Engineer: The target is a DUF4286 family protein from a Flavobacteriales bacterium, possibly just one domain of it. Its site combines a helical face, neighboring strands and a loop.

The target sequence is MIVYNVSCSVDKSIIKDWLKWIIENHIPEILSCSRFIEAKIYRVVSSKENDITYAIAYKCHNIKDLHHYQANFALDLQKKHLDKFGEKVFCFRTVLEEINIKK

The starting design, a 90-residue minibinder, is DERQFLEYLRFQARQFLRHLRRTTDEDLNRTAAVNTAIFLHGMVAYRFSEEEAPDVYELHEEVKSDPAPSVAALKELIDLILALVEKARQ

Co-folded model of the target and the binder:
């Protein structure tokens, strides 16, 4: 399994609007057009009062599924995010391979 | 679609470059920056062989192996990626 992780540092002034849009619009739209099979969103637990970061983990079966998203859908979807929130959100991305730890 | 892939790579590289222009060596989150460079290189390596982009591959390895890459080094890498994408779009 491949996990496409997007970690977003979000300005305090837009947290409520950003979360609502991410959960109700953006994540569903990404899931509907892509080969991602699930998404989970997390808030990074931090002792820093002003460090507001969320991690969005999209899971797919293999790296080809991620590349399919990047080649066909990612540009338009990420432009919508930029147009709506601009520089008040900074995101960084990692691509992870799930390592089986069962038993 | 190759054209959309190249435009998306360009978009992400530009977003990172804009972030780098707003930060200093002292303020840089180095873990996030190196992870972003690795992410971008995953896209470069998917579309371009090392023979097609030897300078990008070389500088990526220098950034990846550096325990504390500078903002200037990261900008140089991103400028090479942008030049590579522009050449491929012609």
């Amino acid at each position: 399994m491949i996990v496409y992780n997007v970690s977003c540092s979000v300005d305090k002034s837009i947290i409520k609007d950003w979360l609502k849009w991410i959960i109700e619009n953006h994540i569903p739209e990404i899931l509907s057009c892509s080969r991602f099979i699930e998404a989970k969103i997390y808030r990074v637990v931090s002792s820093k009062e002003n460090d507001i970061t969320y991690a969005i983990a999209y899971k797919c079966h293999n790296i080809k599924d991620l590349h399919h998203y990047q080649a066909n859908f990612a540009l338009d979807l990420q432009k919508k995010h930029l147009d709506k929130f601009g520089e008040k959100v900074f995101c960084f991305r990692t691509v992870l391979e799930e390592i089986n730890i069962k038993k | 679609d190759e054209r959309q892939f190249l435009e998306y790579l360009r978009f992400q590289a530009r977003q990172f470059l804009r972030h780098l222009r707003r930060t200093t060596d002292e303020d840089l989150n180095r873990t996030a920056a190196v992870n972003t460079a690795i992410f971008l290189h995953g896209m470069v390596a998917y579309r371009f062989s090392e023979e097609e982009a030897p300078d990008v591959y070389e500088l990526h390895e220098e950034v990846k192996s550096d325990p504390a890459p500078s903002v200037a080094a990261l900008k140089e890498l991103i400028d090479l990626i942008l030049a590579l994408v522009e050449k491929a779009r012609q």

Analyst: All structures and outcomes here are computed, so a change in binding is a prediction and never a measurement. The binder's first two helices face the site. Each design is compared with the best so far, the template.

Engineer: What does D1N+Y46H do?

Analyst: The modelled interaction gets stronger, and this becomes the template. Binder Asn1 keeps the aspartate's backbone hydrogen bond to target Asn72 and adds a backbone-to-backbone one with target Ala71. On helix 2, His46 rests against target His67 as tyrosine did, but also hydrogen-bonds to it. Either mutation could be responsible.

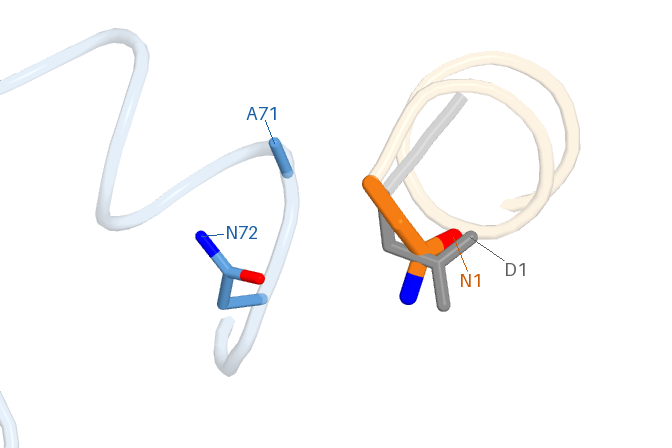
D1N beside target Ala71 and Asn72, with the old side chain gray, the new one orange and target residues blue. Only one of the repeated predictions is pictured each time, with dashes for its possible hydrogen bonds; a bond that most other predictions lack is treated as absent in the text.

Engineer: And Y8I+R22D+M43L?

Analyst: It scores far below the template. On helix 1, binder Ile8 loses tyrosine's hydrogen bond to target Tyr4 and its packing on target Gln78. Leu43 still meets target Gln70. Asp22 replaces a salt bridge to target Glu87 with a nearby like charge, a plausible but unisolated cause.

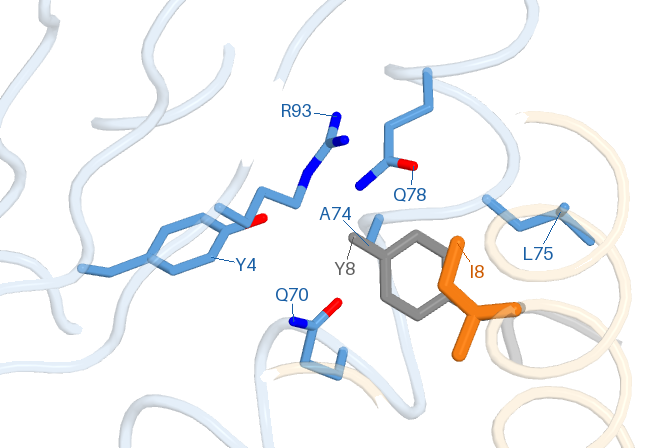
Y8I with target Tyr4, Gln70, Ala74, Leu75 and Gln78.

Engineer: How about F5Y+Y8R+R18Y?

Analyst: That is expected to hurt badly, and no reliable pose emerges. In the template, binder Phe5 and Tyr8 lie against the target's helical face, while Arg18 pairs with target Glu87. Putting a charge beside target Ala74 and Leu75, or removing that pair, could be costly.

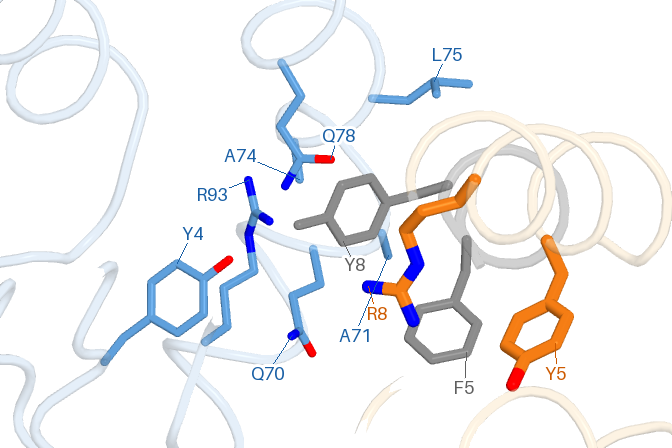
Y8R and F5Y with target Tyr4, Gln70, Ala71, Ala74 and Leu75.

Engineer: What comes of Q4A+Y8F+T36A?

Analyst: The modelled interaction gets much weaker. Binder Phe8 packs as tyrosine did, but lacks the hydroxyl that bonded to target Tyr4. Binder positions 4 and 36 only graze the target, before and after. Asn1 also loses its backbone hydrogen bonds, so the damage may extend beyond the mutated positions.

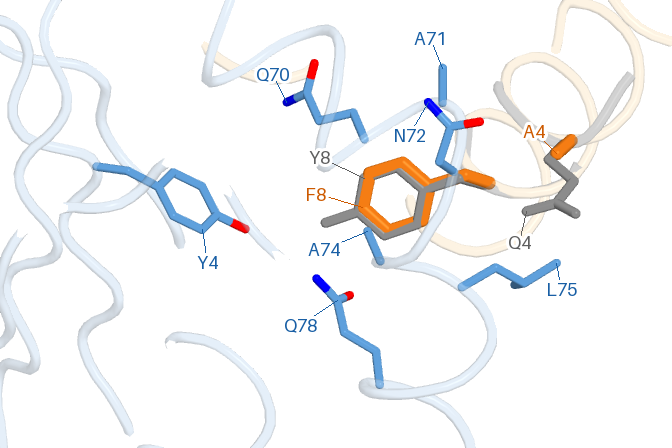
Y8F and Q4A with target Tyr4, Gln70, Asn72, Leu75 and Gln78.

Engineer: What about F11I alone?

Analyst: It is computed to be strongly unfavorable. Binder Phe11, on helix 1, covers target Leu75, Gln78, Lys79 and Leu82, whereas isoleucine just brushes Leu75 and Gln78. New hydrogen bonds to target Gln78 don't compensate. The patch seems to need the ring's reach and breadth.

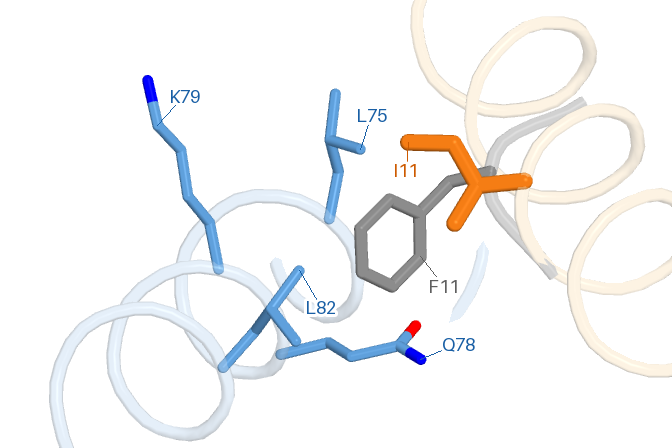
F11I with target Leu75, Gln78, Lys79 and Leu82.

Engineer: How does N1V+A32I+T36E fare?

Analyst: It scores below the template. On helix 2, binder Ile32 touches target Phe92 as alanine did, and Glu36 gains packing there and a hydrogen bond to target Arg93's backbone. Val1, however, loses the bonds to target Ala71 and Asn72, which may outweigh those gains.

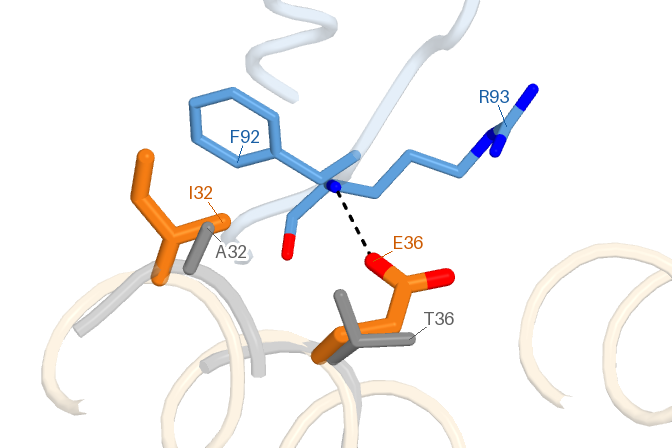
T36E and A32I with target Phe92 and Arg93.

Engineer: And N1M+A32N?

Analyst: The pair is expected to hurt. Binder Met1 leans on target Asn72 without the backbone hydrogen bonds. Asn32 still contacts target Phe92, though a polar amide may suit that ring poorly. Binder Tyr8 also switches its hydrogen bond from target Tyr4 to Gln78.

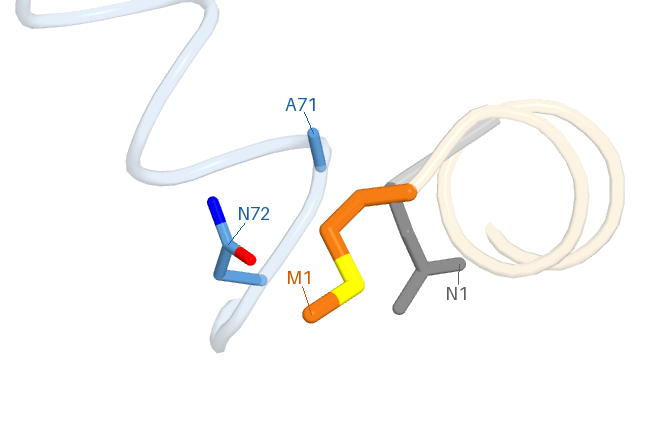
N1M with target Ala71 and Asn72.

Engineer: What does N35Q do?

Analyst: It scores level with the template and isn't kept. Either amide on binder helix 2 sits against target Thr94, so the extra length appears to add nothing.

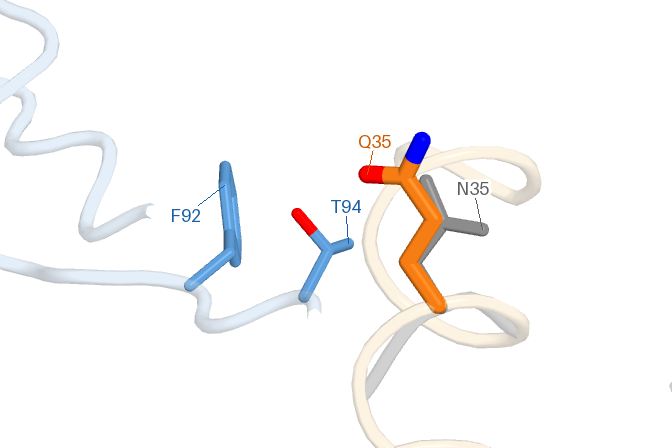
N35Q with target Phe92 and Thr94.

Engineer: How about Q4N+H46L?

Analyst: The modelled interaction gets weaker. Binder position 4 stays marginal, while Leu46 keeps the packing on target His67 but cannot hydrogen-bond to it. That suggests the bond matters, although the mutations aren't separated.

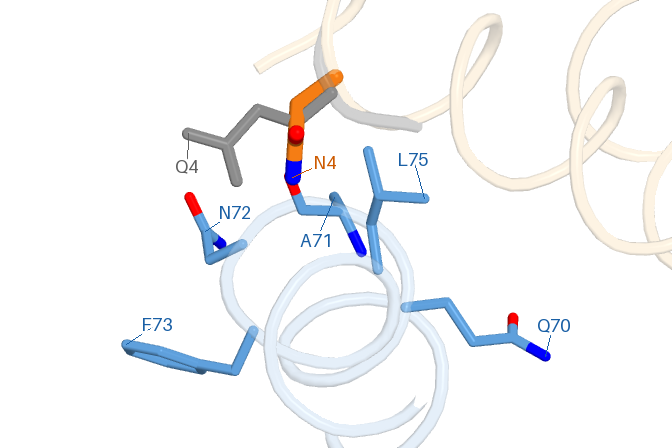
Q4N with target Gln70, Ala71, Asn72 and Phe73.

Engineer: What happens with F5A+F39D+G42K?

Analyst: The design scores far below the template, with no trustworthy placement. It removes binder Phe5 from target Gln70 and Ala71, and binder Phe39 from target Tyr4, Arg93 and Val95. Lysine also adds bulk where glycine skimmed target His67. Losing the rings probably strips away important packing.

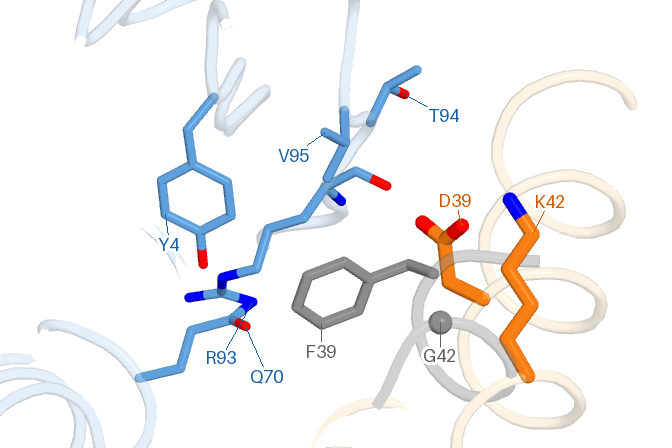
F39D and G42K with target Tyr4, Gln70, Arg93 and Val95.

Engineer: And F5Q+F11Y?

Analyst: The computed effect is very unfavorable. Binder Gln5 retains target Ala71 but loses Gln70, and Tyr11 retains target Leu75, Lys79 and Leu82 but loses Gln78. Binder Asn1's backbone bonds and Tyr8's bond to target Tyr4 vanish too. The added polarity may unsettle helix 1.

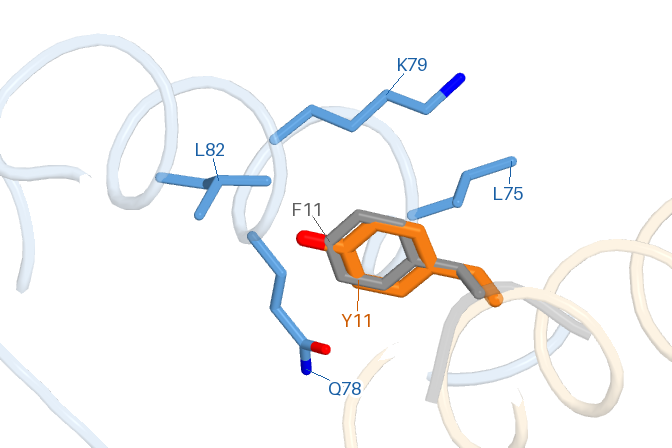
F11Y with target Leu75, Gln78, Lys79 and Leu82.

Engineer: What about E7Q?

Analyst: The modelled interaction is essentially unchanged, so the template stays. Binder position 7 hardly reaches target Leu75 in either form, and its charge seems unimportant.

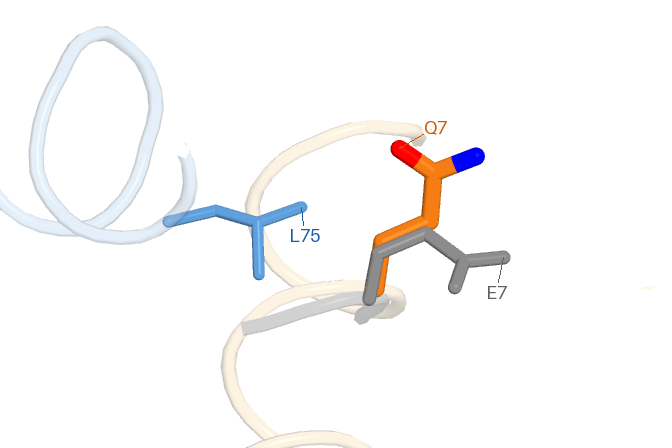
E7Q with target Leu75.

Engineer: How does F11I+T36Y+F39Q do?

Analyst: It is expected to hurt greatly, and its pose is too uncertain to read. The binder loses Phe11 from the target's helical face and Phe39 from its strands, while the lightly touching Thr36 grows bulky. F11I was very unfavorable alone, so the other mutations can't be judged.

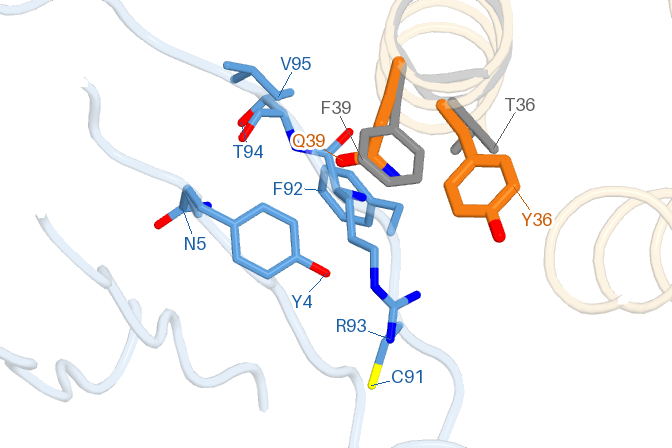
F39Q and T36Y, overlaid on the template's pose, with target Tyr4, Phe92, Arg93 and Val95.

Engineer: And Y8L?

Analyst: It scores above the template and replaces it. Binder Leu8 keeps target Gln70, Ala74 and Leu75, giving up the Tyr4 hydrogen bond and Gln78 contact. Binder Gln12 now packs against and hydrogen-bonds to target Gln78, releasing Arg93. Leucine may fit this mostly nonpolar spot while leaving its neighbor room. Isoleucine touched the same residues, so that design's decline may reflect its other mutations or isoleucine's poorer suitability for helices.

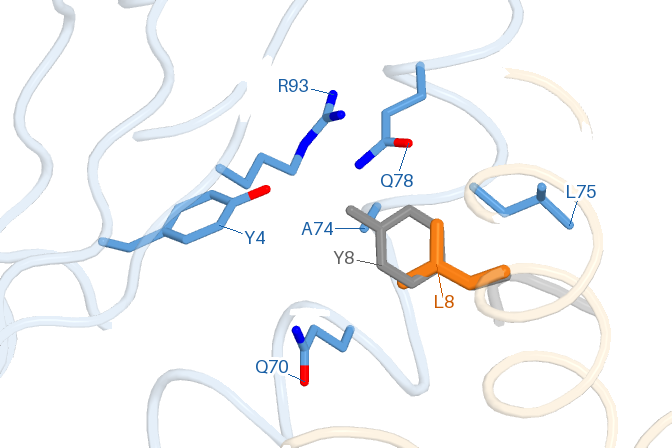
Y8L with target Tyr4, Gln70, Ala74, Leu75 and Gln78.

Engineer: What comes of N1Y+H19F?

Analyst: The modelled interaction weakens. Binder Phe19 meets target Phe90 just as histidine did. Tyr1 lies against target Asn72 but loses the backbone hydrogen bonds, the likelier cost.

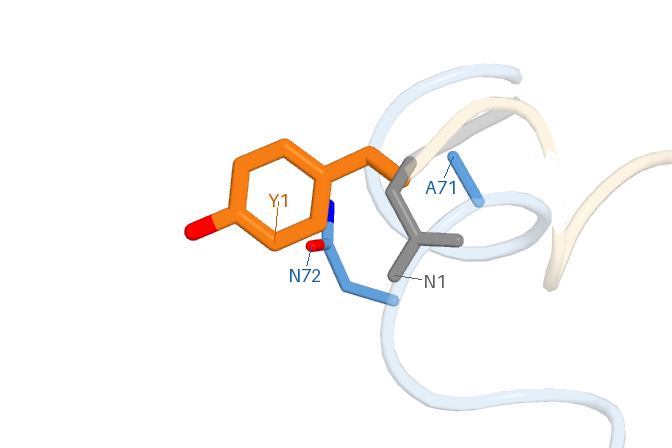
N1Y with target Ala71 and Asn72.

Engineer: What does Q15R do?

Analyst: It scores about the same as the template and isn't adopted. On helix 1, binder Arg15 keeps glutamine's contact with target Leu82 and adds a salt bridge to target Glu87. The contacts don't explain why that brings no gain.

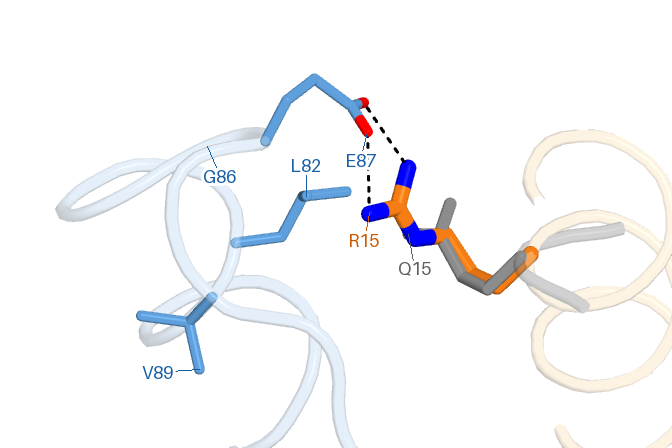
Q15R with target Leu82 and Glu87.

Engineer: And Q12E+Q15R+L74Y?

Analyst: This is computed to be favorable, and all three mutations enter the template. Binder Glu12 keeps the hydrogen bond to target Gln78 and moves its packing to target Arg93, forming a salt bridge there. Arg15 again pairs with target Glu87, while binder position 74, on helix 4, makes no lasting target contact either way. Binder Ala32 gains target Phe90 and Asn35 gains Phe92, though Met43 leaves Gln70. Since Q15R alone was neutral, Glu12 is a plausible contributor, but it isn't isolated.

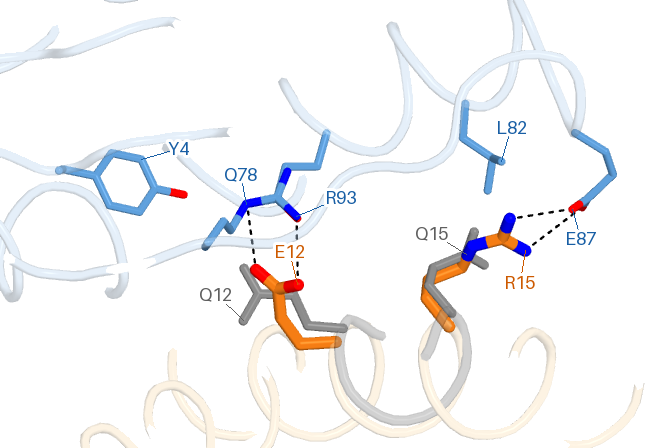
Q12E and Q15R with target Gln78, Leu82, Glu87 and Arg93.

Engineer: How about N1F+L8Y?

Analyst: The design scores below the template. Binder Phe1 trades the backbone hydrogen bonds for packing on target Asn72. Tyr8 regains target Gln78, but binder Glu12 loses its hydrogen bond there and its packing on target Arg93. The larger ring may crowd it, though either mutation could contribute.

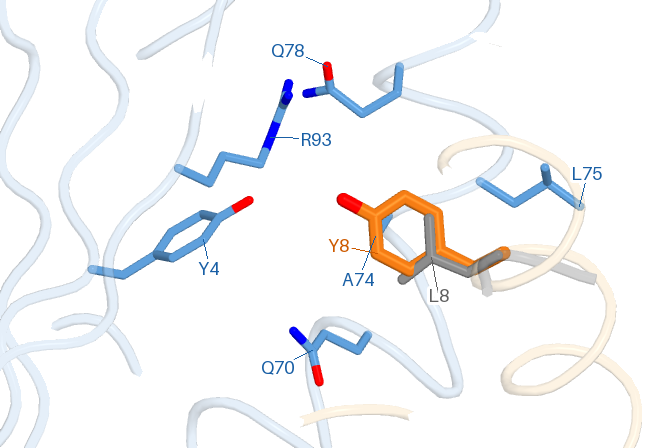
L8Y with target Gln70, Ala74, Leu75, Gln78 and Arg93.

Engineer: What happens with L8Y+F39R?

Analyst: The modelled interaction gets far weaker, with no dependable pose. Leucine leaves the target's helical face, and binder Arg39 puts a positive charge where phenylalanine lay on target Tyr4, Arg93 and Val95. Earlier templates bound in the model with Tyr8, so suspicion falls mainly on position 39.

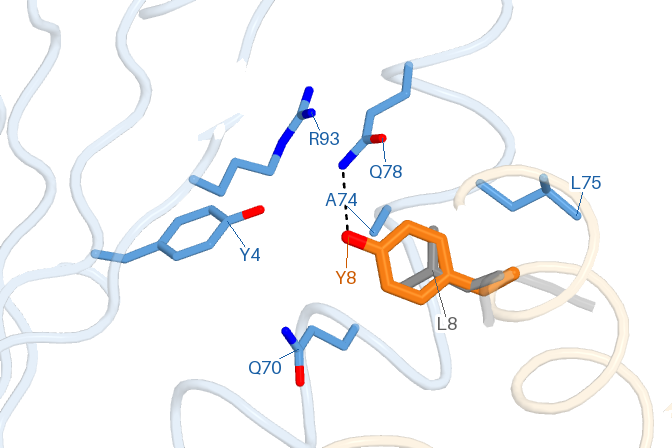
L8Y with target Tyr4, Gln70, Ala74, Leu75 and Gln78.

Engineer: Which design is best overall?

Analyst: The one carrying D1N+Y8L+Q12E+Q15R+Y46H+L74Y. It scores far above the start, and its interface is predicted with confidence.

Its sequence is NERQFLELLRFEARRFLRHLRRTTDEDLNRTAAVNTAIFLHGMVAHRFSEEEAPDVYELHEEVKSDPAPSVAAYKELIDLILALVEKARQ

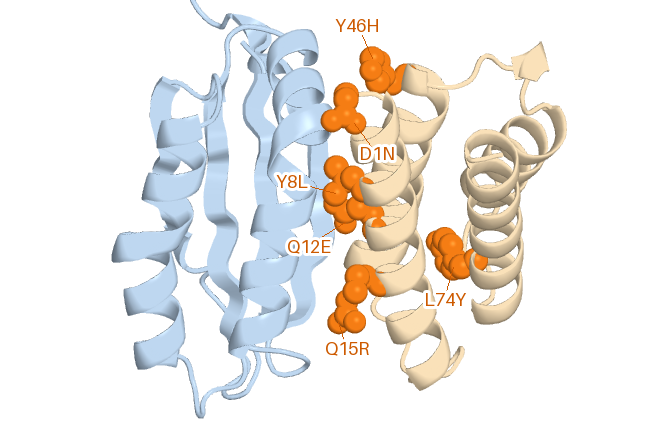
The whole final complex, with the target pale blue, the binder pale orange and side chains that differ from the start as orange spheres.

Engineer: So what does this target want from a binder?

Analyst: The predictions favor a nonpolar core on binder helix 1: Phe11 across target Leu75, Gln78, Lys79 and Leu82, and leucine rather than tyrosine at position 8. Single mutations support both. Binder Phe5 against target Gln70 and Ala71, and Phe39 against target Tyr4, Arg93 and Val95, also look important, although they only changed alongside other residues.

Around that core, they favor complementary polar groups. Binder Glu12 pairs with target Arg93, and Arg15 and Arg18 face target Glu87. At the edges, binder Asn1 makes backbone hydrogen bonds to target Ala71 and Asn72, and His46 bonds to target His67. Binder positions 7 and 35 tolerate conservative changes.

The predictions argue against shrinking binder Phe11. With less certainty, they disfavor polar or charged replacements for Phe5 and Phe39, hydrophobic residues at binder position 1, and an acid near target Glu87.